The target is a DUF2087 domain-containing protein from Rhodobacterales: MTRHYFRPIKDETVVSVLHYLRSVVIRDGQSGLEHVDALLRLQGIEPECLPIPDKRPKAFKRGELRALILGLLKGGPQTGRQIAEAVTQSRDNLTFKQSYKRVYLALHVMQKRGMVRRDGGVWRLAP

The starting antibody Fv, with heavy (H:) and light (L:) chains each numbered sequentially and target residues left unprefixed, is: VH: QVQLVQSGAEVKKPGASVKVSCRASGYTFTNHFMSWVRQAPGQGLEWMGWINPEDGYTDYSQKLQGRVTMTTDTSTNTVYMELRTLQSDDTAVYYCARHDEEDDDGYYFSSMDVWGQGTTVTVSS VL: DVVMTQSPLSLPVTLGQPASISCRSSQSLLDLDGNTYLNWFQQGPGQSPRRLIYKVSNRSSGVPDRFSGSGSGTDFTLKISRVEAEDVGVYYCMQDVEEPYTFGGGTKVEIK

In silico complex, binder last:
Amino acid sequence: MTRHYFRPIKDETVVSVLHYLRSVVIRDGQSGLEHVDALLRLQGIEPECLPIPDKRPKAFKRGELRALILGLLKGGPQTGRQIAEAVTQSRDNLTFKQSYKRVYLALHVMQKRGMVRRDGGVWRLAP
Amino acid sequence: QVQLVQSGAEVKKPGASVKVSCRASGYTFTNHFMSWVRQAPGQGLEWMGWINPEDGYTDYSQKLQGRVTMTTDTSTNTVYMELRTLQSDDTAVYYCARHDEEDDDGYYFSSMDVWGQGTTVTVSS
Amino acid sequence: DVVMTQSPLSLPVTLGQPASISCRSSQSLLDLDGNTYLNWFQQGPGQSPRRLIYKVSNRSSGVPDRFSGSGSGTDFTLKISRVEAEDVGVYYCMQDVEEPYTFGGGTKVEIK
């Protein structure tokens, strides 16, 4: 019979693991938050008093959205809505509304920097 | 320079509609989203929704979905907000507020940097 | 909806003394673009709101340097280093990360 050795775990270690699990469940939108919260309450911790973890990681690294927009416009002029739809399709974690706002803001910044221009409701690469 | 000038105060009966205008000047109208925010007497601020004047795309607070319509007239640089089926708890000051595009560091941001003077809408029987 | 909780609700201050206003959100205000979208507004008596601070700590144009913002995640602070008579009014924090955009309940700053 293989001897099984189990080292005792301190209460604060159990609490730390539950905090970590809670942060992952919230961050990633996973199911099971109610179960983690129930376990925290068994440890005497009210989940409502805990720090709220950050949202999921960025959808785009710095400059990634700009590169996507420039790549799309190499294929010809497009409306802001067409660009937003293409960006939505390129990312599993974005809704059209989220893409629309980000693309619109990026296009106006890029225009101020001379990278693109708007003409008659259509965006194109700057000369 | 940058100004948002709103239409005058309105008194309405329950069940009526109100349409408030917000005329923009001093900037390129189609480059900035416009939000509407309301403030009931003695209360805080409540965001109602925004419109992009470039293409008329809107996003409304879910609480007001179905009762609110925002439109633009780019020939007069004006945004309109219409609230239908008014009730007494719609009594408030209604503000238009322009969204900023970019800070000095070149990062994107969206925050209401310029506000109209407000339009008082009173709903009473 | 993201709940924004301000404290205190009322802040009587002495001219020339510091003031501090707390704002806490029910979830992180870090957006998908890596920015934290927490804003501060001031509304003087009978006036429209005025933006003071955007993205936690950036002062809007024309806002005196006695106003400063700090914080991260869900816990934010607006400080006024030396309160002046013109600082009277109600201060609101606001998030514009997740729709509906929501404001704190306000902090009324008054001169003692």

All structures and effects here come from comparing computed predictions, and none is measured.

The first candidate combines H:F33D, L:S28T and L:Y101F, and is predicted to weaken binding greatly. In the parent sequence, H:F33 rests against Y100 and Y104, L:Y101 hydrogen-bonds to K101, and L:S28 only grazes the target. The candidate cannot be docked reliably. Losing an aromatic ring at H:33 or a hydroxyl at L:101 could each be responsible.

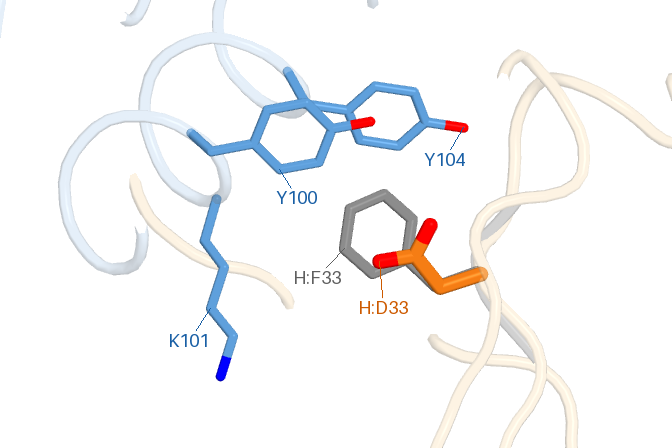
H:F33D is shown near Y100, K101 and Y104, with the old side chain gray, the new one orange and target residues blue. Here and below, any dashes link polar atoms that lie close in one sampled model; the discussion ignores those that don't recur across predictions.

With H:D55N, L:D96N and L:Y101H, predicted binding is sharply reduced. H:D55 in CDR-H2 forms a salt bridge with R81 and hydrogen-bonds to R81 and Y100. Asparagine keeps the shape but not the charge. The light-chain mutations both alter residues facing K101, and with no dependable model of the complex, the blame cannot be divided.

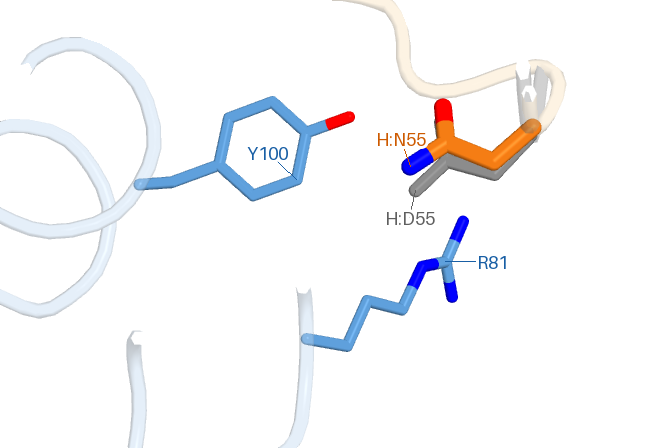
H:D55N is overlaid on the parent's pose beside R81 and Y100.

The combination L:L32F, L:D33W and L:V97W leaves predicted binding essentially unchanged. The antibody shifts, and L:F32 trades the leucine's contacts with A59 and R102 for Y20, P57 and K58. L:W33 settles against F60 and K61, while L:W97 stays peripheral. The larger rings apparently exchange one set of contacts for another, so the parent sequence stays.

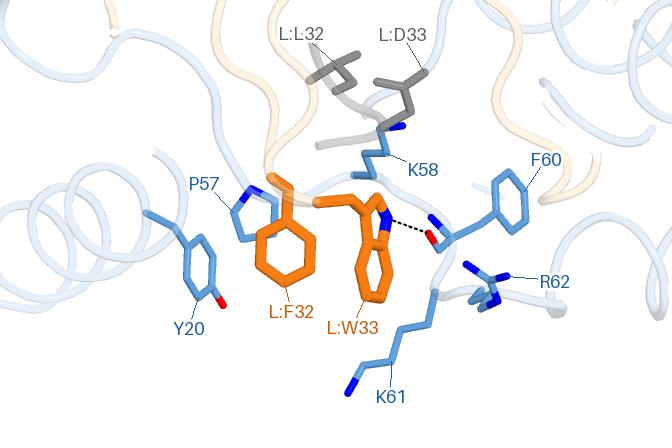
L:L32F and L:D33W appear with Y20, P57, K58 and F60 to R62.

H:Y57R alone scores far below the parent sequence. The tyrosine lies against R81, F96 and Y100, and no trustworthy binding mode emerges without it. Arginine probably suits this spot poorly because it removes an aromatic face and brings positive charge toward R81.

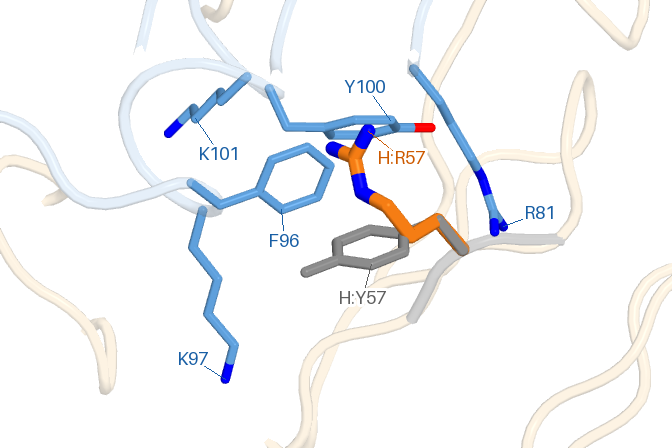
H:Y57R is overlaid on the parent's pose among R81, F96, K97, Y100 and K101.

H:D55V is expected to reduce affinity severely. Valine can reproduce neither the salt bridge to R81 nor a side-chain hydrogen bond to Y100, and the placement of the antibody becomes uncertain. This single mutation isolates the position and suggests that the carboxylate is an anchor.

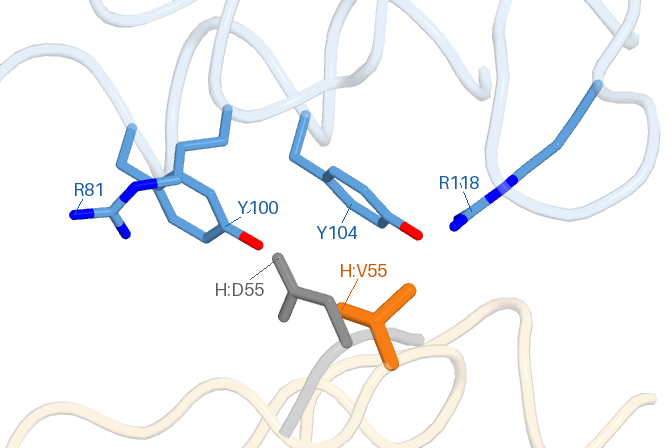
H:D55V is drawn with R81, Y100, Y104 and R118.

A candidate carrying H:Y57V, H:F109W and L:L32E is predicted to weaken binding. It removes the ring beside F96 and Y100, enlarges a CDR-H3 residue at the edge of L105, and puts a charge where leucine leaned on R102. The modelled complex is too uncertain to show which matters most.

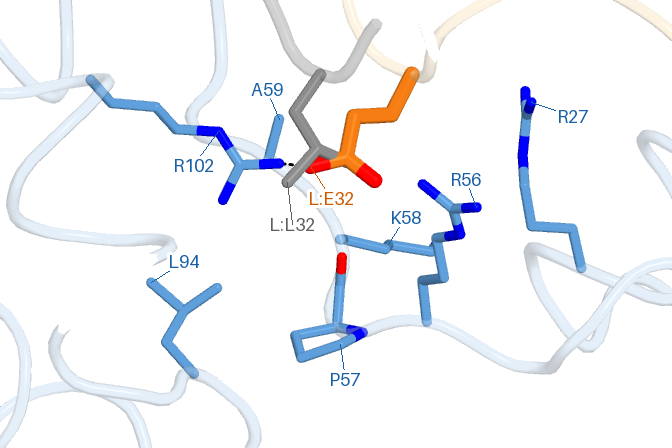
L:L32E is shown with R27, R56 to A59, L94 and R102.

Together, H:F33Y, L:S28R and L:Y101W score below the parent sequence. The residues facing Y100, Y104 and K101 remain aromatic but grow, and an arginine arrives near K55. Crowding or charge repulsion is plausible, though there is no reliable geometry to check either against.

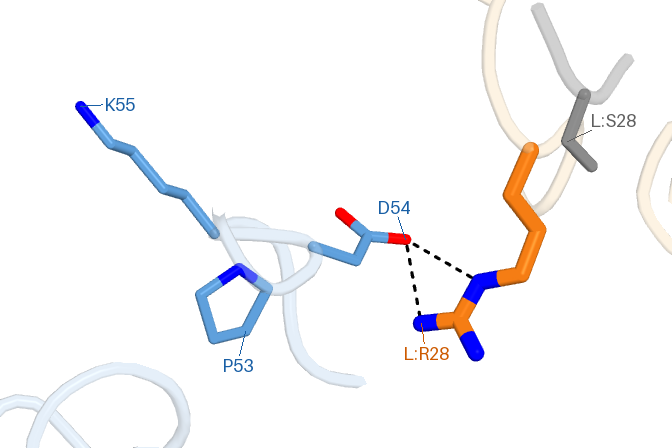
L:S28R appears beside P53, D54 and K55.

H:F109Y is predicted to strengthen binding greatly, and this candidate becomes the parent sequence. The residue only brushes L105, before and after. The differences lie elsewhere: H:N31 gains a backbone hydrogen bond to H108, H:E54 meets W123, and H:F33 swaps Y100 for K101. The added hydroxyl may help seat the heavy-chain loops, since its own contacts do not explain the gain.

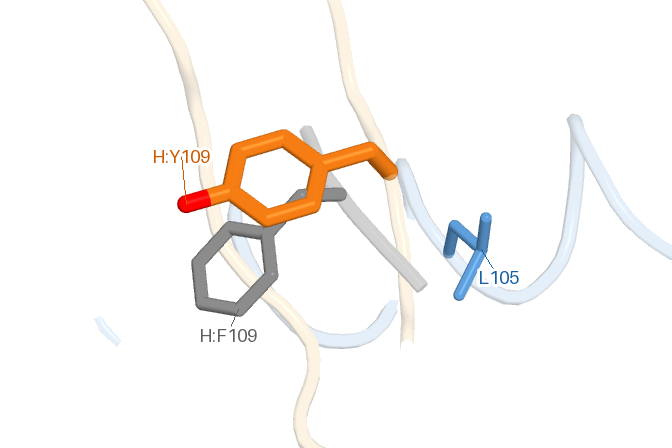
H:F109Y is drawn next to L105.

Predicted binding is greatly reduced by H:Y57W, H:Y107P and L:L32N. Tryptophan keeps the partners of H:Y57, and L:N32 adds hydrogen bonds to R102 and the N93 backbone. However, H:P107 leaves K61 and R62 for L105 and A106, and H:E101 loses L105 and H108 while pairing with K112. Proline may reshape CDR-H3, although this candidate does not isolate its effect.

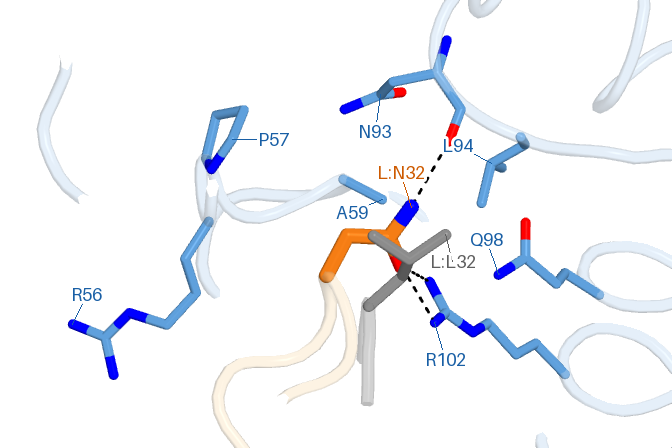
L:L32N is shown among R56, P57, A59, N93, L94, Q98 and R102.

L:L29V is expected to enhance affinity and is carried forward. Neither leucine nor valine at this CDR-L1 position holds a lasting contact with the target, and the only change noted is that L:L32 lets go of R56. The contacts leave the gain unexplained, though a smaller side chain might adjust how the loop sits.

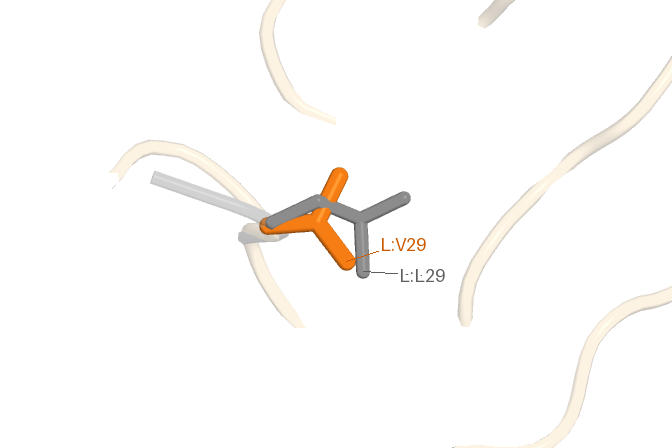
L:L29V is shown with no target residue near enough to draw.

H:H99Y scores below the new parent sequence. The histidine, at the base of CDR-H3, has no persistent partner on the target, whereas tyrosine reaches K101. An extra contact is evidently no guarantee of a benefit, and the larger ring may fit poorly among its present antibody neighbours.

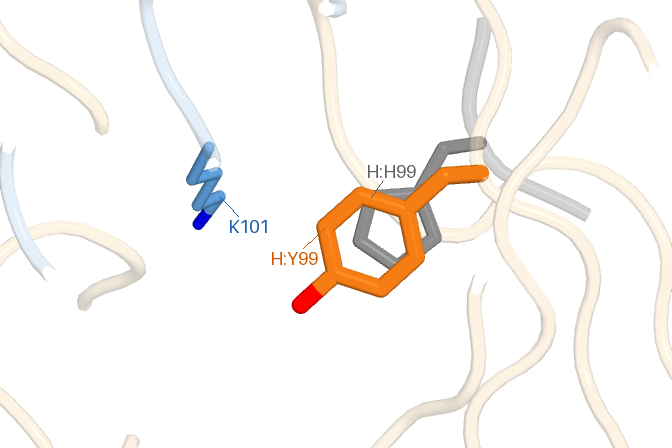
H:H99Y appears alongside K101.

H:N52Y is predicted to weaken binding substantially. The asparagine hydrogen-bonds to Y100. Tyrosine gives up that bond, spreads across Y100, Y104 and H108, and bonds to H108 and R118. The antibody moves, H:T30 loses its bond to R118, H:N31 loses its backbone bond to H108, and H:E54 comes off Y104. The bulky ring seems to win its contacts at its neighbours' expense.

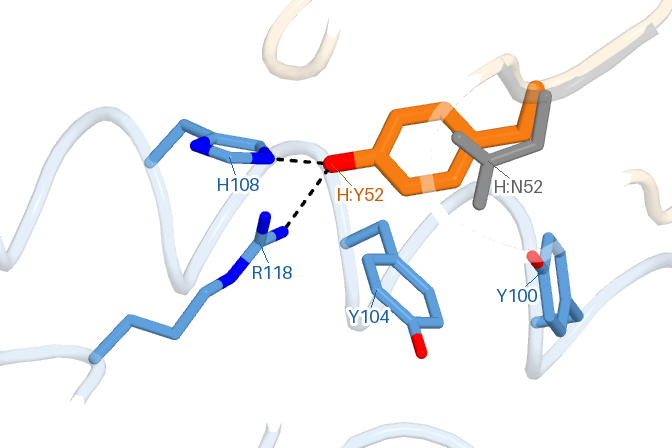
H:N52Y is drawn with Y100, Y104, H108 and R118.

For L:E99K, predicted binding is steeply reduced. The CDR-L3 glutamate has no consistent contact in the parent sequence, but lysine places a positive charge close to K97, and H:D59 no longer lies against that residue. Repulsion is the likely cause, showing that charge can matter even without a stable contact.

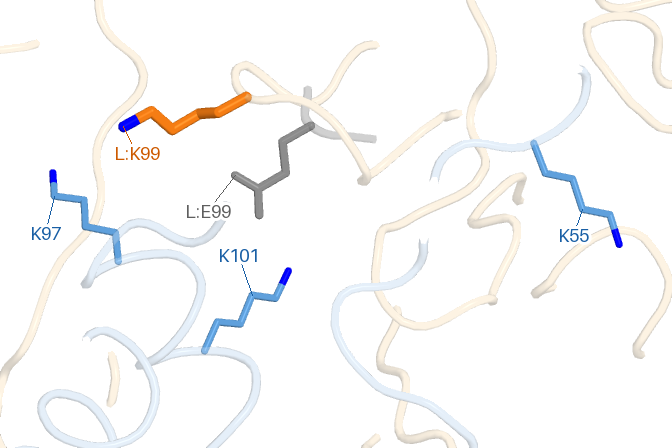
L:E99K is shown near K55, K97 and K101.

H:Y107T is expected to reduce affinity. The tyrosine lies along K61 and R62 and hydrogen-bonds to the R62 backbone, while the shorter threonine scarcely reaches R62. Proline also loses these partners, which suggests that a large ring is needed to reach this target loop.

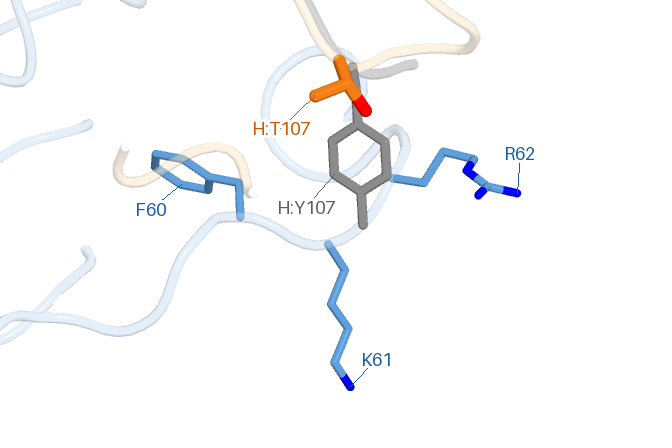
H:Y107T appears beside F60, K61 and R62.

Combining H:H99Y, H:M112L and L:Y37N is predicted to strengthen binding, and all three enter the parent sequence. H:Y99 now only skims K101, and the other two positions have no regular target contact before or after. H:E54 takes over a hydrogen bond to Y104 from H:D55, and L:L32 gains contact with R102. Because H:H99Y alone scores below the same parent, one or both companions must matter, perhaps by making room for the ring.

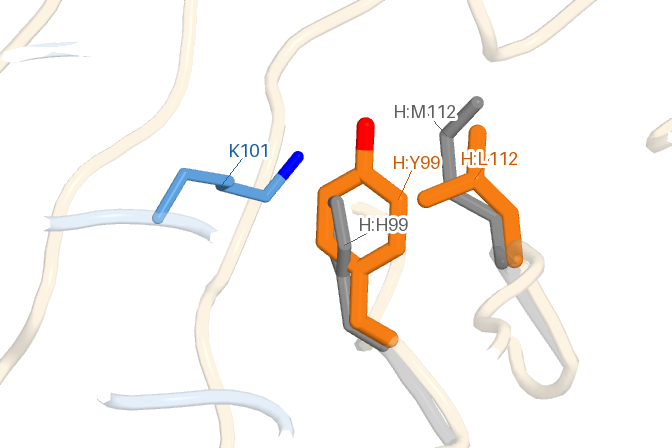
H:H99Y and H:M112L are drawn with K101.

With L:S28T, predicted binding is about the same, and the mutation is not kept. Serine grazes I52, while threonine rests against D54. This position at the rim of the interface seems indifferent to an extra methyl group.

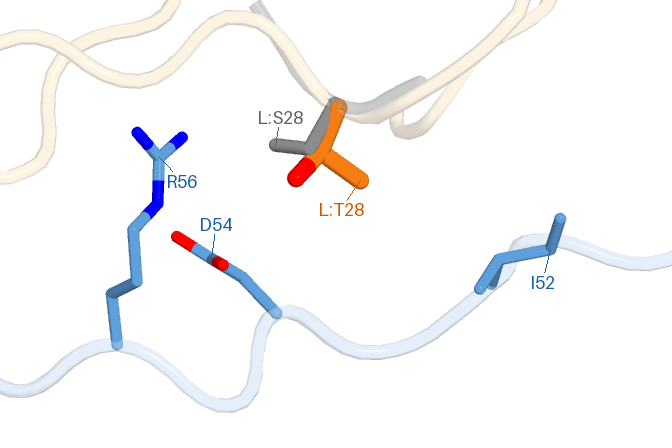
L:S28T is shown near I52, D54 and R56.

H:S110R scores below the parent sequence. Serine sits at the fringe of L105, and arginine finds no lasting partner. Although L:D33 gains contact with R102, H:E102 loses its salt bridge to R113, and the backbone bonds from H:D104 to R62 and H:G106 to G63 disappear. A long cation may disturb this acidic loop.

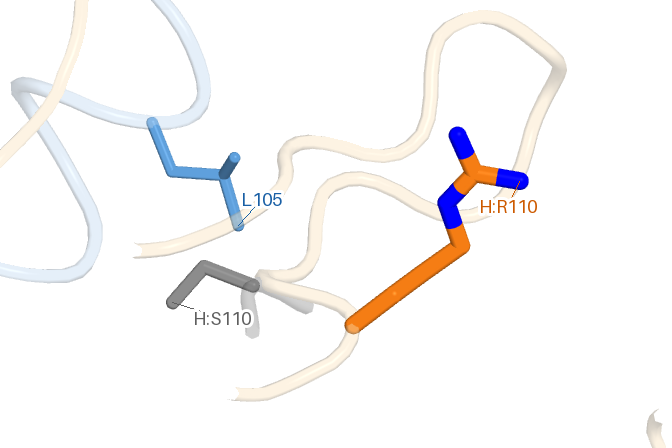
H:S110R appears next to L105.

The best design overall carries H:H99Y, H:F109Y, H:M112L, L:L29V and L:Y37N. It scores far above the starting antibody, and its interface is modelled with confidence: VH: QVQLVQSGAEVKKPGASVKVSCRASGYTFTNHFMSWVRQAPGQGLEWMGWINPEDGYTDYSQKLQGRVTMTTDTSTNTVYMELRTLQSDDTAVYYCARYDEEDDDGYYYSSLDVWGQGTTVTVSS VL: DVVMTQSPLSLPVTLGQPASISCRSSQSVLDLDGNTNLNWFQQGPGQSPRRLIYKVSNRSSGVPDRFSGSGSGTDFTLKISRVEAEDVGVYYCMQDVEEPYTFGGGTKVEIK

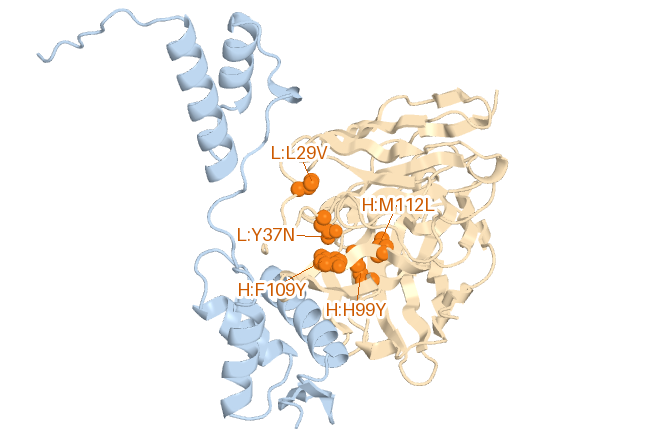
The final complex shows the target in pale blue, the antibody in pale orange and the mutated side chains as orange spheres.

Against this target, the predictions favor acidic side chains facing its many arginines and lysines. H:D55 pairs with R81, H:E54 with R118, H:D59 and L:E99 with K97, and L:D31 and L:D33 with R102. In CDR-H3, the acidic run from H:E102 to H:D105 engages K112, R113, R62 and R66.

They also favor aromatic rings along the helix running from F96 to V109, supplied by H:F33, H:W50, H:Y57 and H:Y108, with H:Y107 reaching K61 and R62. Small polar residues at H:30, H:31 and H:52 provide hydrogen bonds to R118, H108 and Y100, while L:Y101 bonds to K101.

The changes to avoid are new positive charge at H:57, H:110 or L:99, loss of the acid at H:55, added bulk at H:52, and a small side chain at H:107. The predicted gains come from keeping the main contact residues and tuning positions that touch the target little or not at all, where a mutation's value can depend on the mutations that accompany it.